Mutational analysis of a nanobody modeled against an SCP domain-containing protein

The target is an SCP domain-containing protein from Amniota.

Target sequence: MTGRFSTCALALLLFCCSSDSFDPSTLPDPRDPEFIKLCVETHNTLRSRVDPPASNMLWMSWDPDLAKTAKAWAKKCLFKHNIYLKERGKVHPKFAFAGENIWTGSASAFNVKGALSAWYSEVEFYDYDTNKCSRVCGHYTQVVWATSYKVGCAVHFCPTVQYISIRNAAHFICNYGPPGNYPVQPYKKGTACSECGGETCTMTMCRK

Starting nanobody, numbered sequentially rather than by an antibody scheme: EVQLVESGGGLVQAGGSLRLSCVASGIDFRRAALAWYRQPPGNERDWVATIHSSNTRYADSVKGRFTVSRDNAKNTLYLQMNSLEPEDTATYYCWDYANAIWGQGTLVTVSS

Co-folded model of the target and the binder:
Amino acid sequence: MTGRFSTCALALLLFCCSSDSFDPSTLPDPRDPEFIKLCVETHNTLRSRVDPPASNMLWMSWDPDLAKTAKAWAKKCLFKHNIYLKERGKVHPKFAFAGENIWTGSASAFNVKGALSAWYSEVEFYDYDTNKCSRVCGHYTQVVWATSYKVGCAVHFCPTVQYISIRNAAHFICNYGPPGNYPVQPYKKGTACSECGGETCTMTMCRK
Amino acid sequence: EVQLVESGGGLVQAGGSLRLSCVASGIDFRRAALAWYRQPPGNERDWVATIHSSNTRYADSVKGRFTVSRDNAKNTLYLQMNSLEPEDTATYYCWDYANAIWGQGTLVTVSS
């Protein structure tokens, strides 16, 4: 008459040890106007502040098709580049290929400015004059790639992400068109907007 | 559609000079990242030079002898080749990075 009470007590103690969990619904949708504004404004702020100054930096604007590509890949919860970016016309109706930056971290720590600042911080490893990096710098060079004028971003909650040891992650991806990171400097140094080719100068950038 | 057409190849004696042209269509030429590659007979394509805006980079084997440039009004990429050596004998191709498109190539033969 005694085994029924011991089993119930142990089960209740195990369930009472559940920690607070992240609410995935607090991550922004890629169609959210405030998320879009923040992604675009943060990119352009960083692009306007490059050292040395850029003569030919294009204003970067939102592209919904790039954001759709970013979301579809983010949902896979893989810490690796989208394999379809190298397949002509696969990821965008107009760009043959697209660039990509990935940020993965604790979902509770995610914010757009923090993710882009982490990418831009790779400038510490980049030497403009030689175009060499002492460590990985490709996130920085894509953010400041002068001729990448379209961006689309998305974030997805991943309980786990394959190829990285993390739980309850925000998996944040930006895709870029045209892609950057060819083996040449990301922008031309010179007086801001001096090489806009007749396009309008806005915030030290050429606006197409 | 993107199209690249090379010209200006031919036979030249060692120590001579030659200028190659690549006429591009279907791209935003002034903003394109473009390159020259070369394929020696029986070998793979080797990188020669890259231009993005006015930024240029060169393979060590051609640095100081070759100059990449462009004319935005004519949508034309150039390769000025000076002090040519027999080792420079190859088919020369232009390349558009953003679209991953090759031209048909132009043959350069350097005789000793």
């Amino acid at each position: 008459m005694t085994g029924r009470f011991s089993t119930c007590a142990l089960a209740l103690l195990l369930f009472c040890c559940s920690s607070d969990s992240f609410d995935p619904s607090t991550l922004p949708d890629p169609r959210d106007p405030e998320f879009i504004k923040l992604c675009v404004e943060t990119h352009n702020t960083l692009r306007s502040r490059v050292d040395p100054p850029a003569s030919n930096m294009l204003w970067m604007s939102w592209d919904p098709d790039l954001a759709k590509t970013a979301k579809a890949w983010a949902k896979k919860c893989l810490f690796k580049h989208n394999i379809y970016l190298k397949e002509r016309g696969k990821v965008h109706p107009k760009f043959a290929f697209a660039g990509e930056n990935i940020w993965t971290g604790s979902a509770s720590a995610f914010n757009v400015k923090g993710a882009l600042s982490a990418w831009y911080s790779e400038v510490e490893f980049y030497d403009y004059d030689t175009n060499k990096c002492s460590r990985v710098c490709g996130h920085y060079t894509q953010v400041v790639w002068a001729t990448s004028y379209k961006v689309g971003c998305a974030v997805h909650f991943c309980p786990t992400v394959q190829y990285i040891s993390i739980r309850n992650a925000a998996h944040f991806i930006c895709n870029y068109g045209p892609p950057g990171n060819y083996p040449v400097q990301p922008y031309k140094k010179g007086t801001a907007c001096s090489e806009c080719g007749g396009e309008t100068c806005t915030m030290t950038m050429c606006r197409k | 559609e993107v199209q690249l057409v090379e010209s200006g190849g031919g036979l030249v004696q060692a120590g001579g000079s030659l200028r190659l042209s690549c006429v591009a269509s279907g791209i935003d030429f002034r903003r394109a990242a473009l390159a020259w590659y070369r394929q020696p007979p029986g070998n793979e394509r080797d990188w020669v030079a890259t231009i993005h805006s006015s930024n240029t980079r060169y393979a060590d084997s051609v640095k100081g002898r070759f100059t990449v440039s462009r004319d935005n009004a004519k949508n034309t990429l150039y390769l000025q080749m000076n002090s040519l050596e027999p080792e420079d004998t190859a088919t020369y191709y232009c390349w558009d990075y953003a679209n991953a498109i090759w031209g048909q190539g132009t043959l350069v033969t350097v005789s000793s």

The structures and binding effects described here, however plausible, are computed predictions rather than measurements.

The first mutant is Arg30→Lys + Arg31→Tyr, in the binder's CDR1. Arg30 hydrogen-bonds to the backbone of target Glu195, while Arg31 rests against target Leu58 and Thr147, forms a salt bridge with Glu199 and lies near the like-charged Lys208. If the binder is edited in this way, it is predicted to bind more strongly, and the mutant becomes the running best. Lys30 takes over the salt bridge to target Glu199 and bonds to the backbone of Gly197. Tyr31 lies against target Leu58, Thr147, Glu199 and Lys208, with a hydrogen bond to Glu199. Relief of charge repulsion and fuller packing may both help, although this mutant cannot apportion the credit.

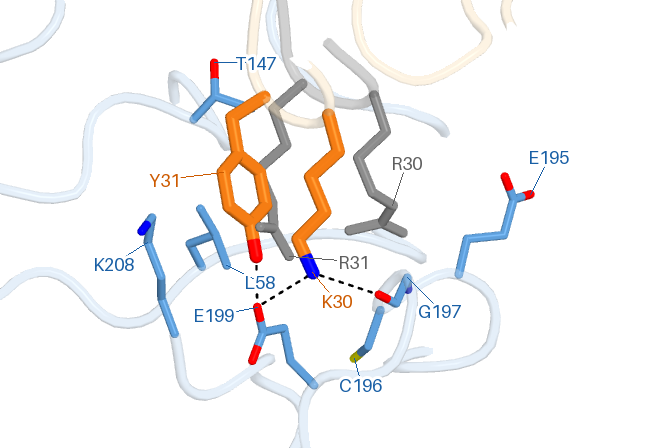
Arg30→Lys + Arg31→Tyr near target Leu58, Thr147, Glu199 and Lys208, with old side chains in gray, new ones in orange and target residues in blue. Dashes in these pictures mark polar contacts in a single prediction; the text goes by what most predictions agree on, which may be fewer bonds.

Ser53→Tyr + Arg57→Tyr alters CDR2, where Ser53 hydrogen-bonds to target Asn56, and Arg57 touches target Val184 and bonds to the backbone of Thr130. The modeled complex suggests that the pair greatly loosens binding relative to the running best. Tyr53 retains the bond to Asn56, and Tyr57 trades Thr130 for contacts with target Gln185. Binder Thr50, His52 and Ser54 all lose contacts, so the bulky rings may displace the loop as a whole.

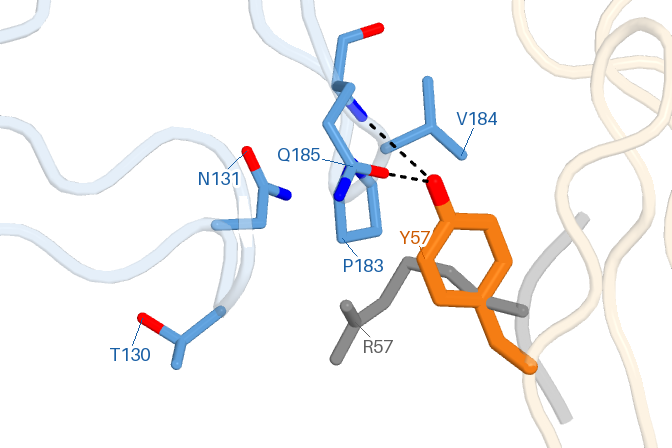
Arg57→Tyr beside target Thr130, Val184 and Gln185.

Ala33→Leu + Trp95→Asp replaces a CDR1 alanine that meets target Tyr182 and a CDR3 tryptophan that only grazes target Gly3. The prediction for this mutant is that binding goes down sharply. No reliable complex emerges. Leucine may be too large for its site, or exchanging a large aromatic group for a charge may disturb the nanobody itself; the two effects cannot be separated.

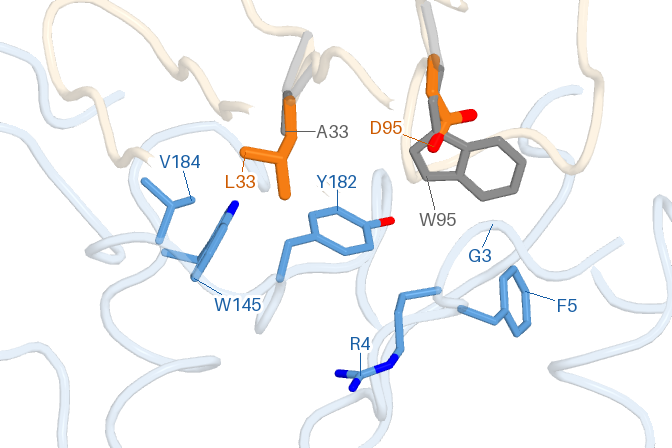
Ala33→Leu + Trp95→Asp laid onto the earlier design's pose, with target Gly3, Trp145, Tyr182 and Val184.

Asp28→Met + Arg57→His removes a CDR1 aspartate that forms a salt bridge with target Lys208, along with the arginine that reaches target Thr130 and Val184. The combination is expected to weaken binding greatly. Met28 settles against target Tyr149, while His57 keeps Val184 and bonds to target Gln185. These new contacts apparently do not make up for the lost salt bridge and backbone bond, though either loss could dominate.

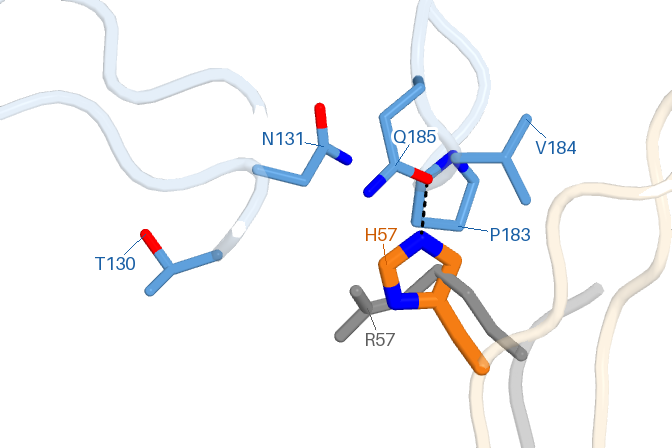
Arg57→His beside target Thr130, Val184 and Gln185.

Tyr31→Ser takes away the binder ring that lies against target Leu58, Thr147, Glu199 and Lys208. With this mutation, the binder is predicted to bind far less strongly. The model no longer places it with confidence. Serine still offers a hydroxyl but is probably too short to cover this patch or reach Glu199.

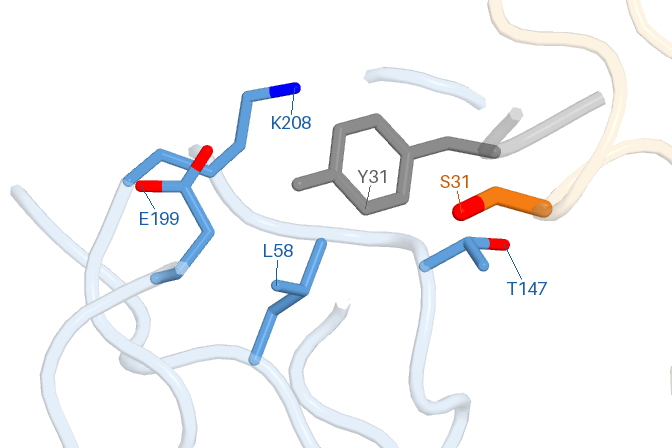
Tyr31→Ser among target Leu58, Thr147, Glu199 and Lys208.

Asp28→Gly changes only the binder's salt-bridge partner for target Lys208. The modeled complex suggests a much looser association than that of the running best. Gly28 makes no persistent contact with the target. The charge pair therefore appears important, although glycine may also make CDR1 more flexible.

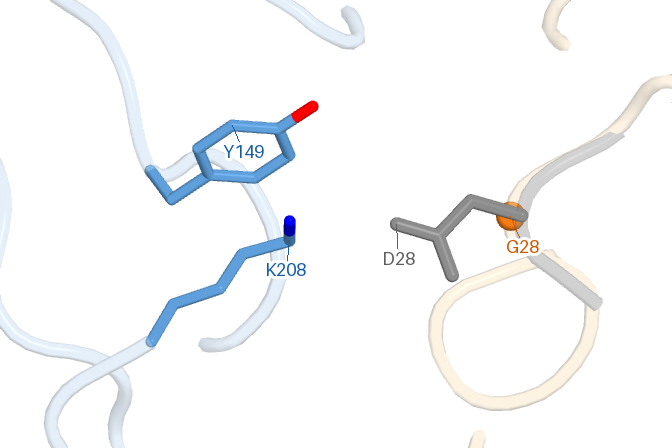
Asp28→Gly near target Tyr149 and Lys208.

Tyr31→Phe removes the hydroxyl through which the binder's ring hydrogen-bonds to target Glu199. Here predicted binding stays about where it is, and tyrosine is retained. Phe31 still lies against target Leu58, Thr147, Glu199 and Lys208, and binder Lys30 gains contact with target Gly197. Together with the serine mutant, this suggests that the ring matters much more than its hydrogen bond.

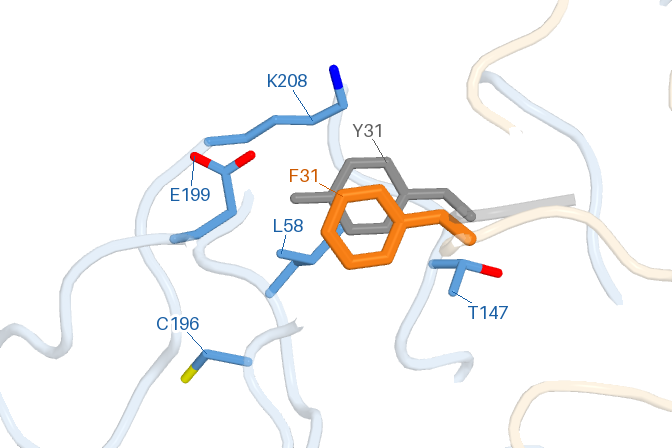
Tyr31→Phe among target Leu58, Thr147, Glu199 and Lys208.

His52→Trp enlarges a CDR2 residue that nestles among target Trp145, Thr147, Val184 and Pro186 and hydrogen-bonds to Thr147 and the backbone of Gln185. The mutation is expected to weaken binding severely. No dependable binding mode is found. Histidine has a compact ring that can both donate and accept hydrogen bonds, whereas tryptophan probably overfills the site and cannot reproduce that pattern.

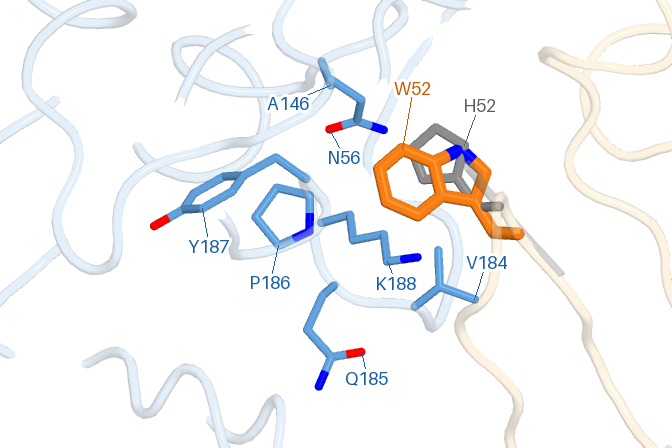
His52→Trp near target Val184, Gln185 and Pro186.

Ser54→Trp replaces a small CDR2 residue that sits against target Lys188. If the binder carries this mutation, it should bind far more weakly, according to the prediction. Its position on the target becomes uncertain, leaving no contacts to interpret. A plausible explanation is that the loop runs too close to the target to admit an indole ring.

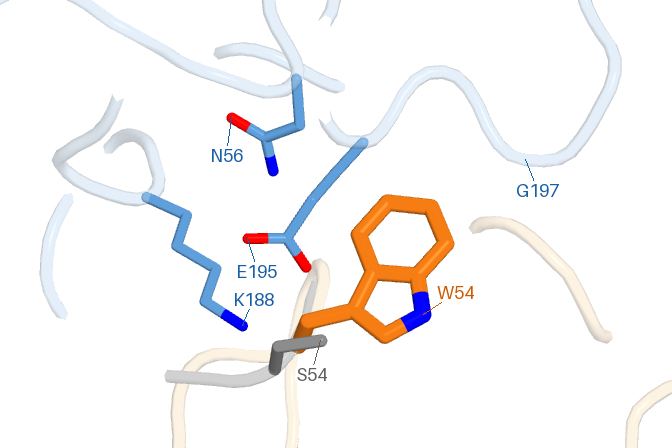
Ser54→Trp near target Asn56, Lys188 and Glu195.

Asn99→Val alters a CDR3 residue whose backbone hydrogen-bonds to target Arg88. The modeled complex suggests that this loosens binding compared with the running best. Val99 keeps the bond and adds contact with target Ala96, while the backbone of binder Tyr97 gains a bond to target Tyr182. The contacts do not explain the decline; asparagine may simply suit the loop's conformation better.

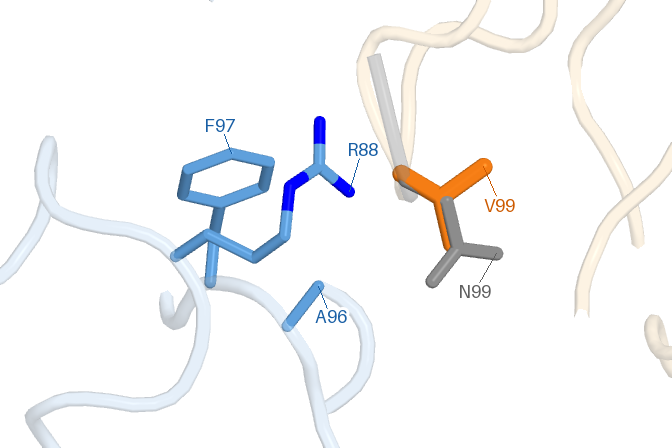
Asn99→Val near target Arg88, Ala96 and Phe97.

Arg57→Gly + Tyr97→Ser removes the CDR2 arginine that contacts target Thr130 and Val184 and the CDR3 ring that rests on target Tyr182 and Pro183. For this pair, computed binding falls steeply. The complex cannot be modeled with confidence. Both mutations withdraw surface from the same target loop, which probably leaves it poorly held, but their separate costs are unknown.

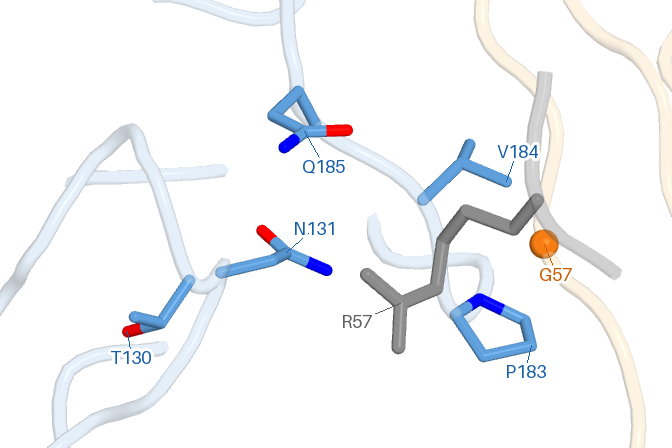
Arg57→Gly beside target Thr130, Pro183 and Val184.

Ala33→Val adds two methyl groups to the CDR1 side chain that touches target Tyr182. It is expected to improve binding, and the mutant becomes the running best. Val33 keeps the same partner, while binder Ser54 exchanges its contact with target Lys188 for a hydrogen bond to Glu195. Valine probably fills the space beside the aromatic ring more completely. The earlier leucine may have exceeded that space, although its accompanying mutation leaves this uncertain.

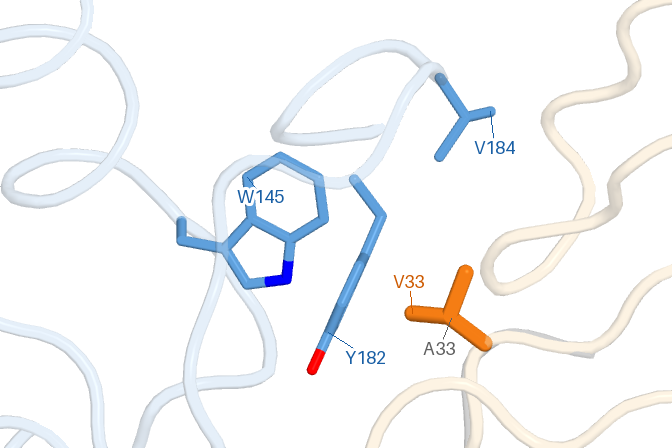
Ala33→Val near target Trp145, Tyr182 and Val184.

Ser53→Gln lengthens the binder residue that hydrogen-bonds to target Asn56. Edited in this way, the nanobody is predicted to bind less strongly. Gln53 keeps the bond and presses against target Asn56 and Thr147, but binder Asn55 gives up its bond to the backbone of target Tyr187 for one to Gln185. As in the mutant containing Tyr53, a larger side chain seems to unsettle neighboring CDR2 contacts.

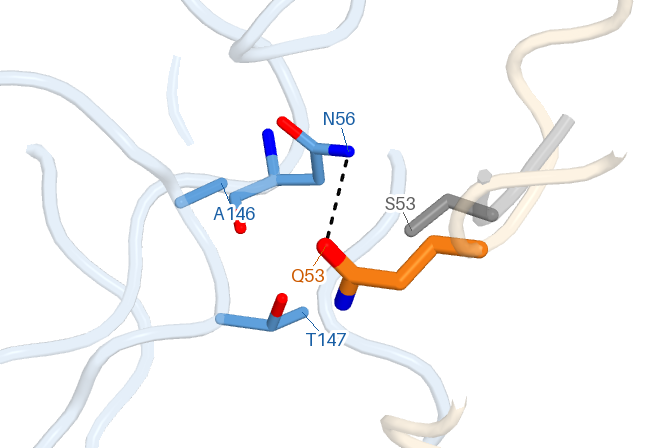
Ser53→Gln near target Asn56 and Thr147.

Ile101→Met changes a CDR3 residue that only brushes target Arg88. The modeled complex suggests essentially no change in binding from the running best, and isoleucine stays. Met101 is equally peripheral, although binder Ser54 regains contact with target Lys188. So little of this position meets the target that one hydrophobic side chain probably serves as well as the other.

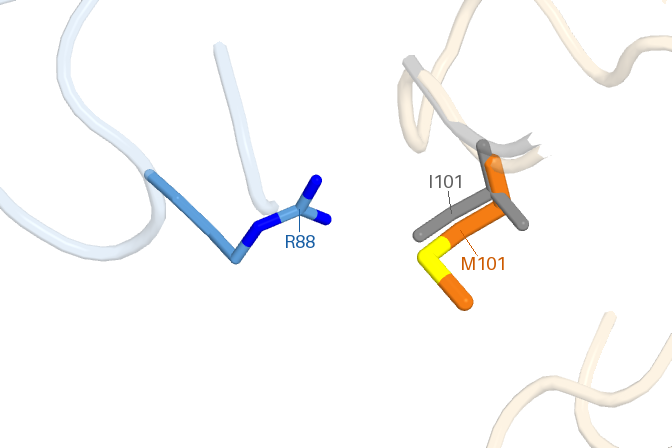
Ile101→Met beside target Arg88.

Asn99→Gly + Ala100→Val alters adjacent CDR3 residues whose backbones hydrogen-bond to target Arg88, with Ala100 also touching target Phe97. In the prediction, binding drops a long way. Gly99 keeps its bond, while Val100 stays against Phe97 but loses its bond to Arg88. Added flexibility at one position or branching at the other may disturb the backbone geometry that the arginine requires.

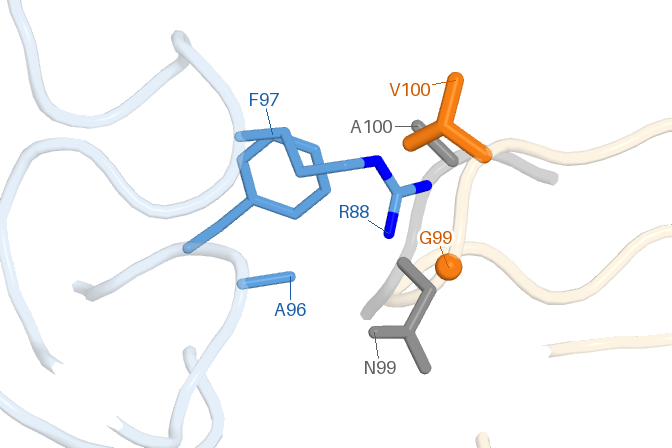
Asn99→Gly + Ala100→Val near target Arg88, Ala96 and Phe97.

Asp28→Tyr puts an aromatic ring in place of the binder carboxylate paired with target Lys208. It is expected to weaken binding substantially. Tyr28 lies against target Tyr149 and Lys208, but the salt bridge is gone. Binder Lys30 also loses its bond to target Gly197, and binder Tyr31 draws away from target Glu199 and Lys208. Every replacement tried at position 28 is uncharged, and the results suggest that the aspartate's charge helps seat CDR1.

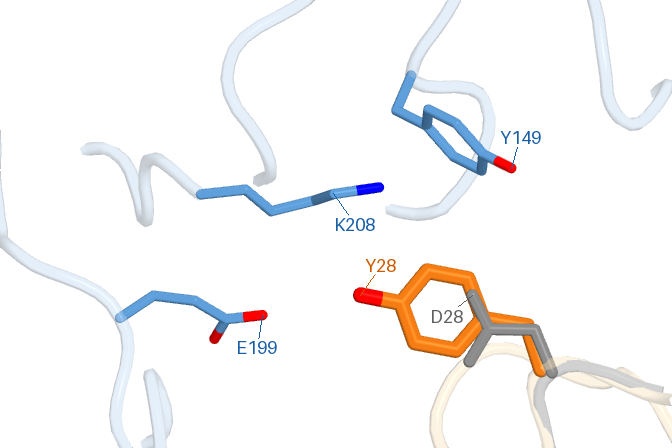
Asp28→Tyr near target Tyr149, Glu199 and Lys208.

Asn55→Ile replaces a CDR2 amide that hydrogen-bonds to the backbone of target Tyr187 and touches Lys188. With this mutation, the binder is predicted to bind more strongly, and the mutant becomes the running best. Ile55 gives up the hydrogen bond but lies along target Val184, Gln185, Tyr187 and Lys188. Burying the nonpolar parts of this loop probably yields more than a polar bond for which water competes.

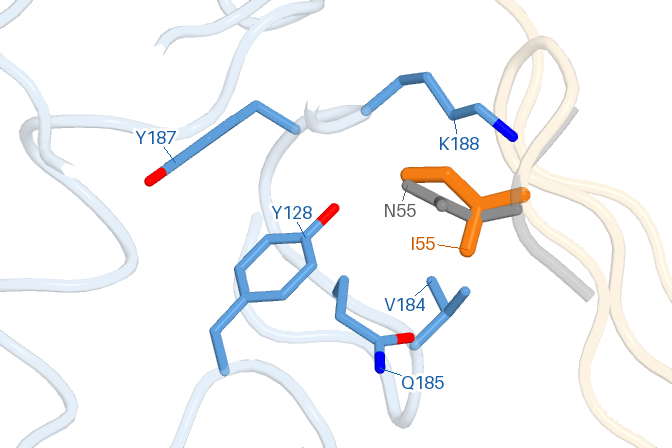
Asn55→Ile beside target Val184, Gln185, Tyr187 and Lys188.

Lys30→Arg restores the binder's original residue where lysine bonds to the backbone of target Gly197 and forms a salt bridge with Glu199. The modeled complex suggests that binding is about the same as for the running best, so lysine is kept. Arg30 preserves both interactions and also rests against Gly197. Either positive side chain appears adequate, which points to Arg31→Tyr as the likelier source of the first mutant's gain.

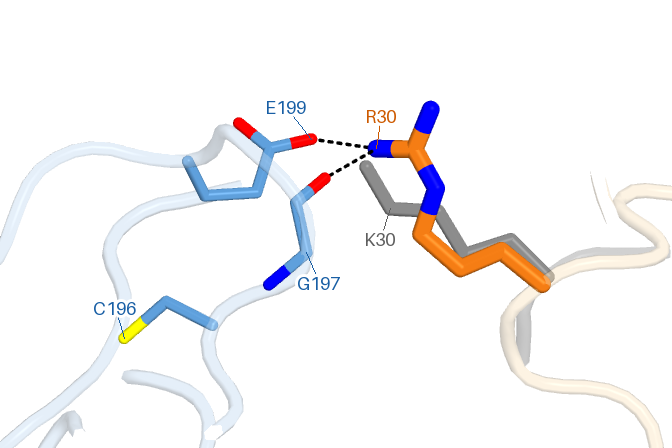
Lys30→Arg near target Gly197 and Glu199.

The best design overall carries Arg30→Lys + Arg31→Tyr + Ala33→Val + Asn55→Ile. Its interface is modeled with confidence, and it is predicted to bind far more strongly than the starting nanobody.

Final sequence: EVQLVESGGGLVQAGGSLRLSCVASGIDFKYAVLAWYRQPPGNERDWVATIHSSITRYADSVKGRFTVSRDNAKNTLYLQMNSLEPEDTATYYCWDYANAIWGQGTLVTVSS

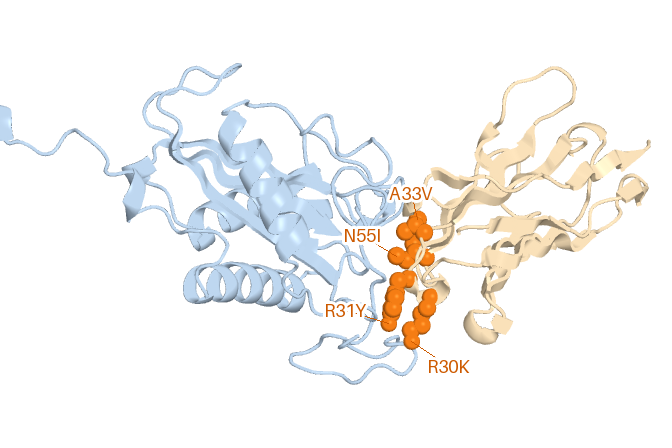
The whole final complex, with the target in pale blue, the binder in pale orange and the side chains that differ from the start as orange spheres.

In CDR1, the predictions favor an aspartate at binder position 28 opposite target Lys208, and lysine or arginine at 30 opposite target Glu199. They favor an aromatic ring at 31, with or without a hydroxyl, over target Leu58 and Thr147, and a compact hydrophobic residue such as valine at 33 against target Tyr182.

The target loop from Tyr182 to Lys188 carries much of the remaining interface. Here the predictions favor histidine at binder position 52, a small serine at 54 and isoleucine at 55, with serine at 53 bonding to nearby target Asn56. Binder Arg57 and Tyr97 seem worth keeping, although neither is tested alone. In CDR3, binder Asn99 and Ala100 present their backbones to target Arg88, while position 101 tolerates methionine. The predictions disfavor removing the charge at 28, shrinking the ring at 31, adding bulk at 52 to 54 and disturbing the backbone at 99 and 100, even when a substitution brings new contacts.